# A minibinder against a bacterial DUF306 domain-containing protein

This site on a bacterial DUF306 domain-containing protein poses a problem of mixed chemistry. Its strands and loops expose aromatic and aliphatic side chains among acidic ones, so a binder must cover the nonpolar patches without stranding the neighboring polar groups.

Target sequence: MLYVLLGVAWLISFASSASSGDPKAPLNGPEPFPLLKEERLGELRLGLTEKEVKVKIPCKLKKGQEEYWAATGDFVQKWDYPDCGITLDMSSEGKGGKKTVSAILVTSPSLLQTKRAIGIGSTEQEVAAAYGDCQDKEMSETGRTFVAGSVYGGLIFSFGNGRVTSIFLGAGAE

Starting binder: SEEKRQEQANAELTIVGFYVNGYRRLRGLMSPEKAQEMKDTIVARINGMKEKFKDNPEAQAKLKELMKELED

Predicted starting complex, target first:
Amino acid sequence: MLYVLLGVAWLISFASSASSGDPKAPLNGPEPFPLLKEERLGELRLGLTEKEVKVKIPCKLKKGQEEYWAATGDFVQKWDYPDCGITLDMSSEGKGGKKTVSAILVTSPSLLQTKRAIGIGSTEQEVAAAYGDCQDKEMSETGRTFVAGSVYGGLIFSFGNGRVTSIFLGAGAE
Amino acid sequence: SEEKRQEQANAELTIVGFYVNGYRRLRGLMSPEKAQEMKDTIVARINGMKEKFKDNPEAQAKLKELMKELED
């Protein structure tokens, strides 16, 4: 088997992921983007339902328009919480359907931290210390962005003046 | 064998759709140069798939849709 073929999804960090024979392992090879399952921003993680989000974010919500994305086959709606510095992509398989979190973006004034304790205002050096072991060096740009995992599935840290100004957690496919 | 070729096409379409979606979510968070690099890589893959699956009208239609979304 050529690891290149079906491993187009194996590309970046996928082929180096540990394999698992766990019956719960989904569809159910190795996790192509383990940070998507392992990571969170505070209590926010991918896959939360609308009800869970509403309980966890007690801020004023501005919903965007629902859009169909052929790339995923999903209907995607932005849930923006500008007073708390949180923006969610909420995705459903059907138009107007019940949605789950498919991406999380935090900015100022959010105080939420990743599982490895990086938040808005962390230094670039702190990010490198916490996530250097899974940095995508080709897609990272010193002083501007640090990609942990992959641009297709992981954490993206943006910097201004040497400090984190945004944190994105998300994937291409649900 | 024809069923396997269709299954391979569907799997590859799913993967490149994943890349298109990732690009659309991230292009505003990266430098224009890195966003363009990412886009160029995905375009090259879509073009390769158009040739690989040239006798598969369903794949051709989906690749056309993905290219539109990549430009959008």

All structures and outcomes here are unverified predictions from a structural model, not measurements.

The binder has 72 residues and three helices. Helix 1 lies across target W69, Y152 and F168, helix 2 meets the target loops around M139 and V151, and helix 3 reaches target A70 and A71. Every substitution is in the binder, and each mutant is made from, and compared with, the best design so far.

## 1. N21->A and R25->H

Together, N21->A and R25->H in helix 1 are computed to be favorable. Binder N21 packs against target W69, T72 and G172 and hydrogen-bonds to the G172 backbone, while alanine keeps only the W69 contact. Binder R25 forms a salt bridge with target D89 and hydrogen bonds to S102 and the A171 backbone. Histidine replaces these with a hydrogen bond to D89 and still rests on W69 and F168. These losses do not explain the gain, and this mutant alone cannot apportion credit. Both substitutions are carried forward.

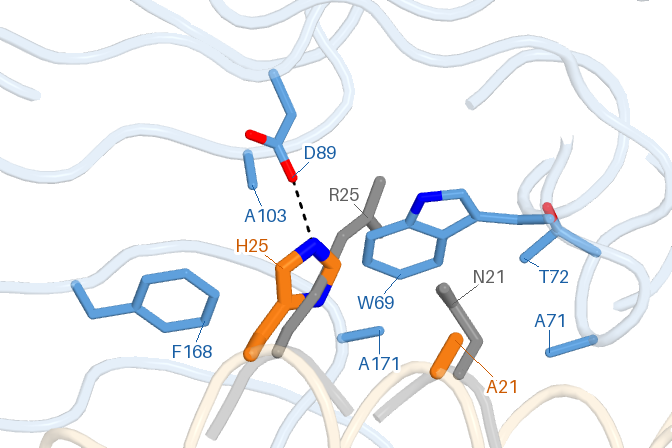
N21->A and R25->H near target W69, D89 and F168, with old side chains in gray, new ones in orange and target residues in blue. These views use one predicted model apiece and draw its polar contacts as dashes; the discussion ignores those that don't recur across predictions.

## 2. Y19->F

Y19->F in helix 1 is predicted to diminish binding sharply. Binder Y19 lies against target Y152 and hydrogen-bonds to the backbone of target N28. Phenylalanine lacks only the hydroxyl, yet the model cannot place the mutant reliably. That polar tip may help locate the helix, so tyrosine stays.

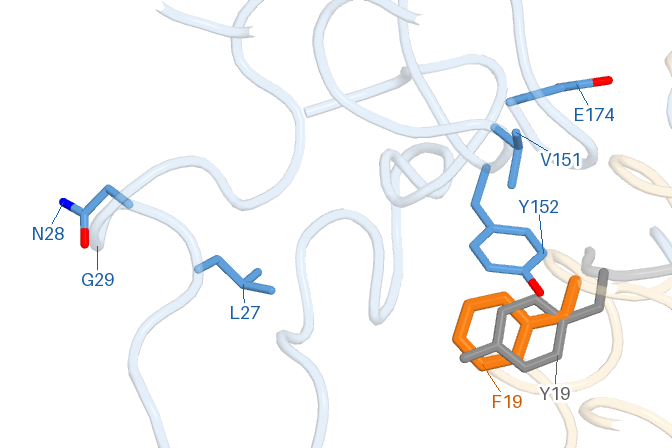
Y19->F with target L27, N28 and Y152.

## 3. R24->E

With R24->E, the modelled interface deteriorates badly. Binder R24, in helix 1, pairs with target E67 and leans on W69. The mutant has no dependable bound structure, but an acid here would plausibly turn the attraction to E67 into repulsion. Arginine is retained.

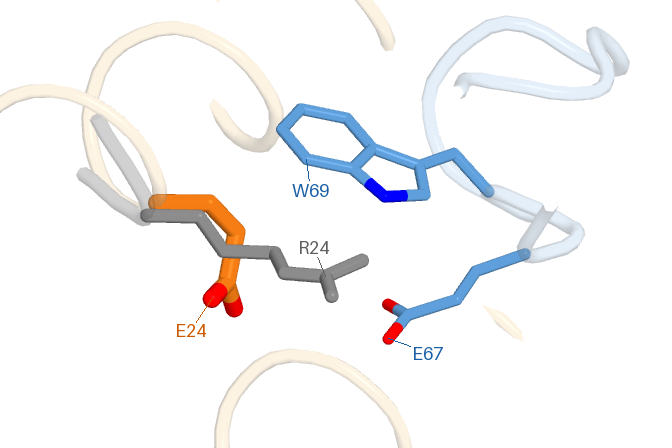
R24->E beside target E67 and W69.

## 4. H25->R

The calculation strongly favors H25->R. The restored arginine keeps histidine's packing on target W69 and F168, turns the D89 hydrogen bond into a salt bridge, and again bonds to S102 and the A171 backbone. Its long, charged side chain seems well suited to crossing the aromatics to reach these acceptors. The binder also shifts, bringing its K34 onto target M139, although its E33 and E37 approach the like charges of target E141 and E138.

This becomes the best design so far. It differs from the start only by N21->A, which isolates that substitution as a predicted gain.

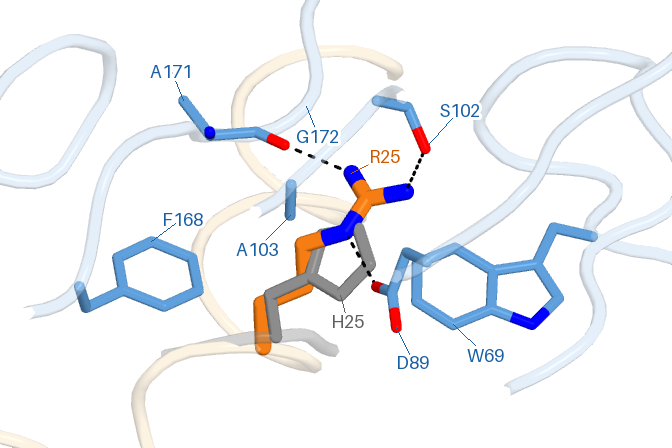
H25->R among target W69, D89, S102, F168 and A171.

## 5. F18->V

F18->V is predicted to be roughly neutral. In helix 1, binder F18 spreads over target F33, Y152 and A171 through A173, whereas valine reaches only G172. The ring's extra coverage apparently adds little. With no clear gain, the substitution is not kept.

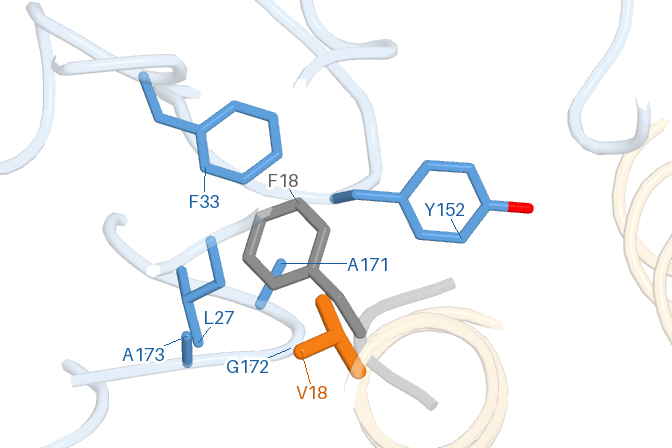
F18->V near target F33, Y152 and G172.

## 6. A21->R

A21->R is computed to be highly unfavorable. Alanine sits against target W69 and G172. Arginine keeps W69 and adds a hydrogen bond to T72 and a salt bridge with D74, but the binder moves: its F18 leaves target F33 and Y152, and its R25 leaves W69. Since alanine also outperforms asparagine, close seating of the helix probably matters more here than extra polar bonds. A21 stays.

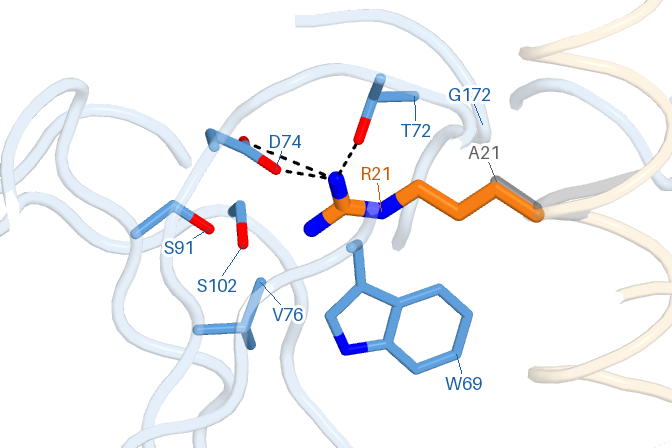
A21->R near target W69, T72 and D74, with the old binder laid onto the new pose.

## 7. Y19->I

Y19->I is disfavored by the calculation. Isoleucine touches target Y152, as tyrosine does, though the binder settles differently. Both replacements at this position lack the hydroxyl, which may be their shared weakness. However, Y19 shows no hydrogen bond in the best design so far, so the contacts leave the cause open. Tyrosine remains.

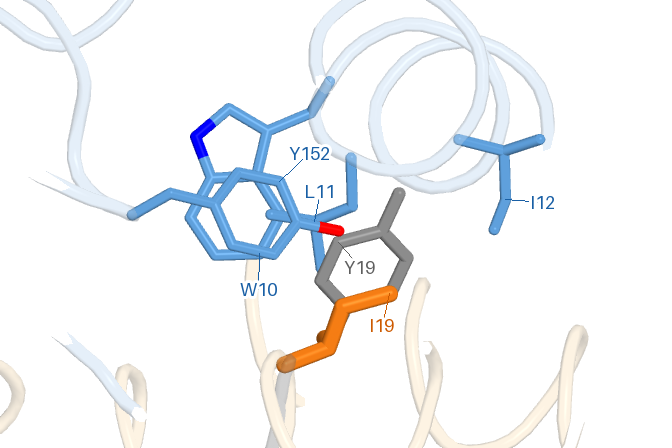
Y19->I with target Y152 and W10 through I12, the old binder superposed on the new pose.

## 8. R25->Y

The modelled interface deteriorates greatly with R25->Y. Tyrosine packs against target W69, A103 and F168 and hydrogen-bonds to D89, but the salt bridge and the bonds to S102 and A171 disappear. The binder shifts, and its F18 loses target F33. As with histidine, a ring that bonds to D89 seems a poor substitute for arginine's charge and wider network. The mutant is dropped.

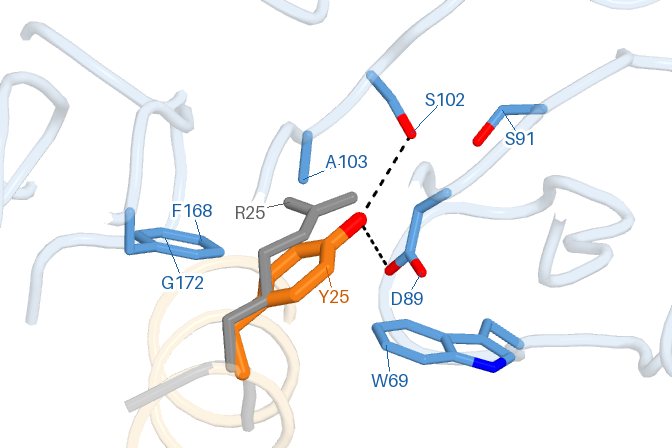
R25->Y among target W69, D89, A103 and F168.

## 9. G17->K and E69->M

Combining G17->K in helix 1 with E69->M in helix 3 is predicted to be severely deleterious. Binder G17 only grazes target A71, while binder E69 packs on target W69 and A70 and hydrogen-bonds to the backbone of A70 and A71. No trustworthy complex emerges. Lysine may crowd the interface, and methionine cannot make the carboxylate's bonds, but their effects cannot be separated. Neither is kept.

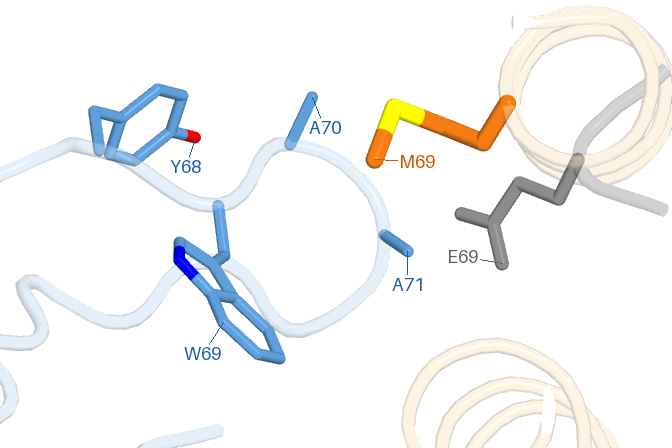
E69->M beside target Y68, W69, A70 and A71.

## 10. R25->F

R25->F is computed to be very unfavorable, and the binder's placement becomes uncertain. Phenylalanine could in principle cover target W69 and F168, but it offers nothing to D89, S102 or the A171 backbone. Burying those groups without a partner would likely be costly. Arginine stays.

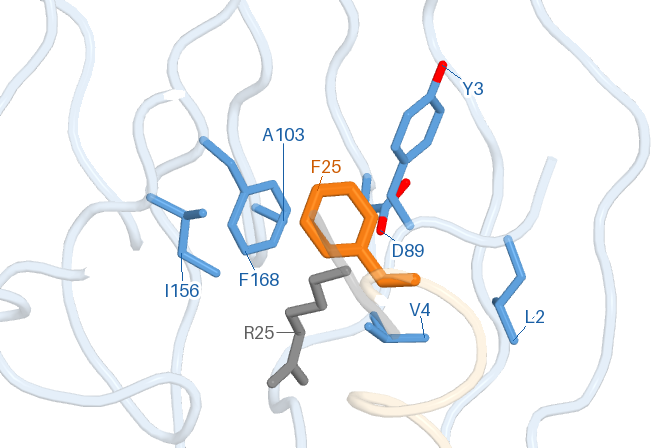
R25->F with target D89, A103, I156 and F168.

## 11. G17->W

The calculation heavily disfavors G17->W. Binder G17 makes only glancing contact with target A71, which might suggest room to fill, yet tryptophan yields no credible binding arrangement. Glycine may instead be what allows helix 1 to approach this loop, and it is retained.

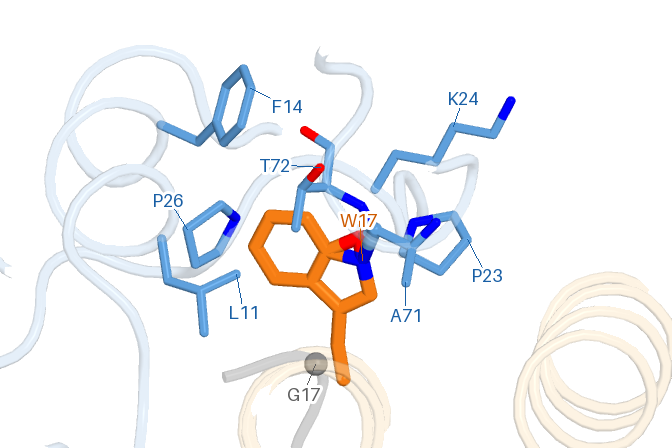
G17->W with target F14, P26, A71 and T72.

## 12. R25->V

R25->V is predicted to diminish binding drastically, leaving the model unsure where the binder sits. Valine is short and nonpolar, so it can supply none of arginine's bonds to target D89, S102 and A171. Like the ring replacements, it suggests that this position needs both reach and positive charge. It is discarded.

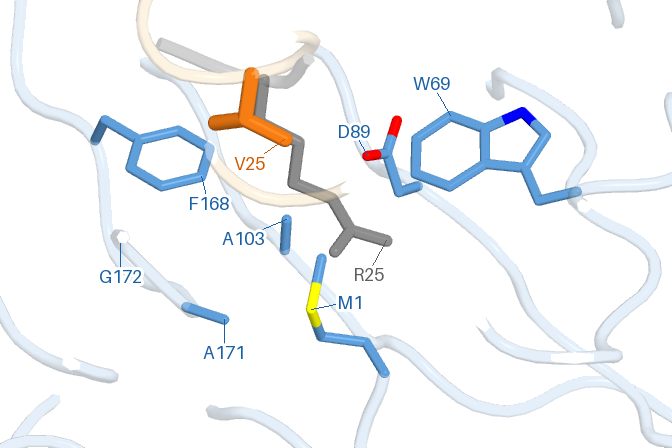
R25->V near target W69, D89 and F168.

## 13. G17->D

Under G17->D, the modelled interface deteriorates steeply. Aspartate packs against target A71 more fully than glycine, and the binder shifts. Binder E33 and E37 move away from target E141 and E138, which should relieve repulsion and so does not explain the loss. Taken with tryptophan, the result suggests that a side chain here obstructs the fit. Glycine remains.

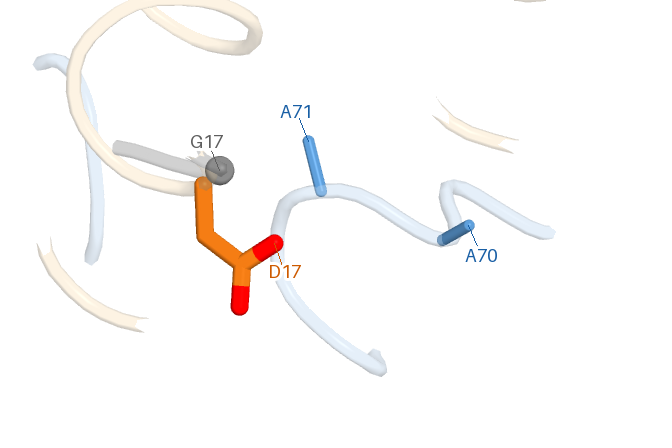
G17->D beside target A70 and A71, with the old binder overlaid on the new pose.

## 14. L26->V

L26->V in helix 1 is predicted to boost binding. Leucine contacts target V151, I156 and F168, and valine keeps I156 and F168. As the binder shifts, its loop residue M30 packs onto target V151 and I156, and its Y19 gains target L27. The smaller side chain probably lets its neighbors settle closer while the patch stays covered. This mutant becomes the best design so far.

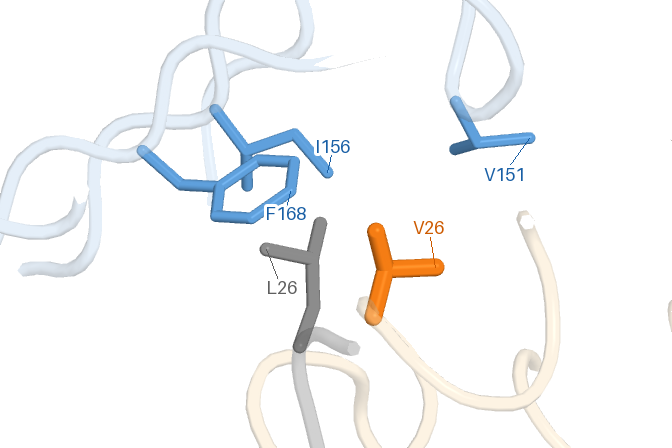
L26->V against target V151, I156 and F168.

## 15. A11->G

A11->G is predicted to leave binding essentially unchanged. In helix 1, binder A11 just brushes target F14, and glycine just brushes target L11. The position appears too peripheral for a methyl group to matter, and alanine is left in place.

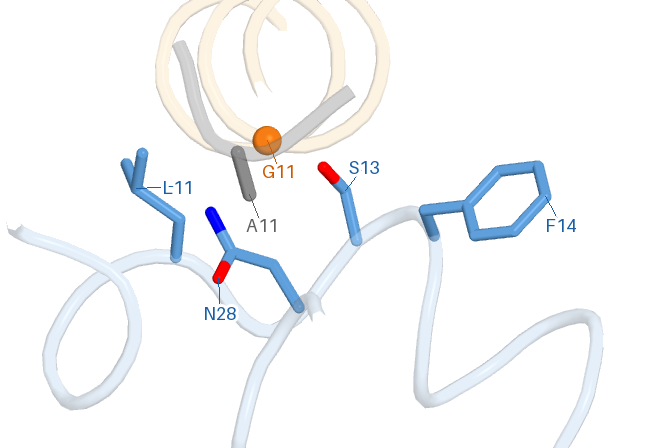
A11->G near target L11 and F14.

## 16. E69->Y

E69->Y is computed to be unfavorable. Tyrosine packs on target W69 and A71 but gives up glutamate's hydrogen bonds to the A70 and A71 backbone. Binder R25 gains contact with target A103, yet binder R24 loses its salt bridge with target E67 and binder K62 its bond to the A70 backbone. The loop seems better served by a carboxylate than by a ring, so glutamate stays.

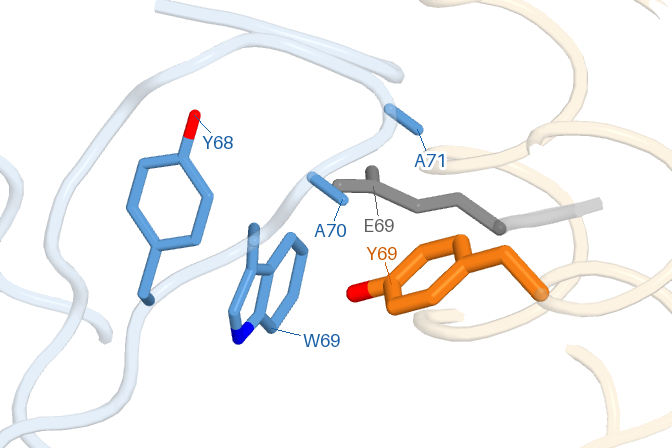
E69->Y beside target W69, A70 and A71.

## The resulting design

The best design overall is mutant 14, which differs from the start by N21->A and L26->V. Its interface is modelled with confidence, and the calculation strongly favors it over the starting binder.

Final binder: SEEKRQEQANAELTIVGFYVAGYRRVRGLMSPEKAQEMKDTIVARINGMKEKFKDNPEAQAKLKELMKELED

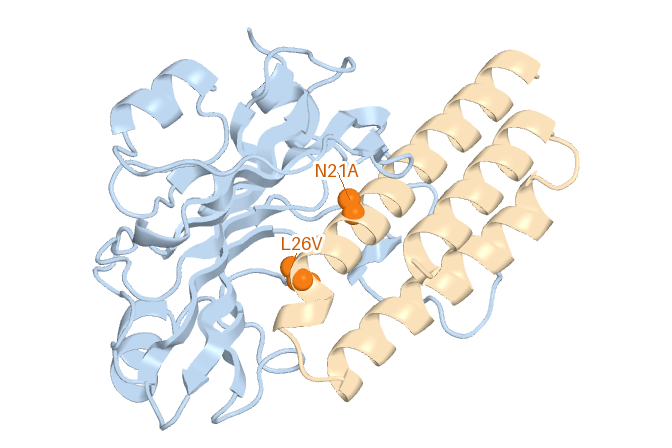
The final complex, with the target in pale blue, the binder in pale orange and the side chains that differ from the start as orange spheres.

## What this target wants

The predictions favor an interface carried by helix 1. Binder position 25 needs arginine, which spans target W69 and F168 to reach D89, S102 and the A171 backbone. Arginine also suits position 24, opposite target E67. Position 19 prefers tyrosine, which in the final model packs on target L27 and Y152 and bonds to the P26 backbone. In helix 3, glutamate at 69 suits the backbone of target A70 and A71.

Around these anchors, smaller residues are favored: glycine at binder position 17, alanine at 21, and valine at 26, with binder M30 sharing the nonpolar patch at target V151 and I156. Binder positions 11 and 18 tolerate the smaller residues tried, without benefit.

The predictions argue against bulk at binder positions 17 and 21, an acid at 17 or 24, and trading the polar groups at 19, 25 or 69 for packing. A new contact appears worthwhile only if the rest of the binder stays well seated.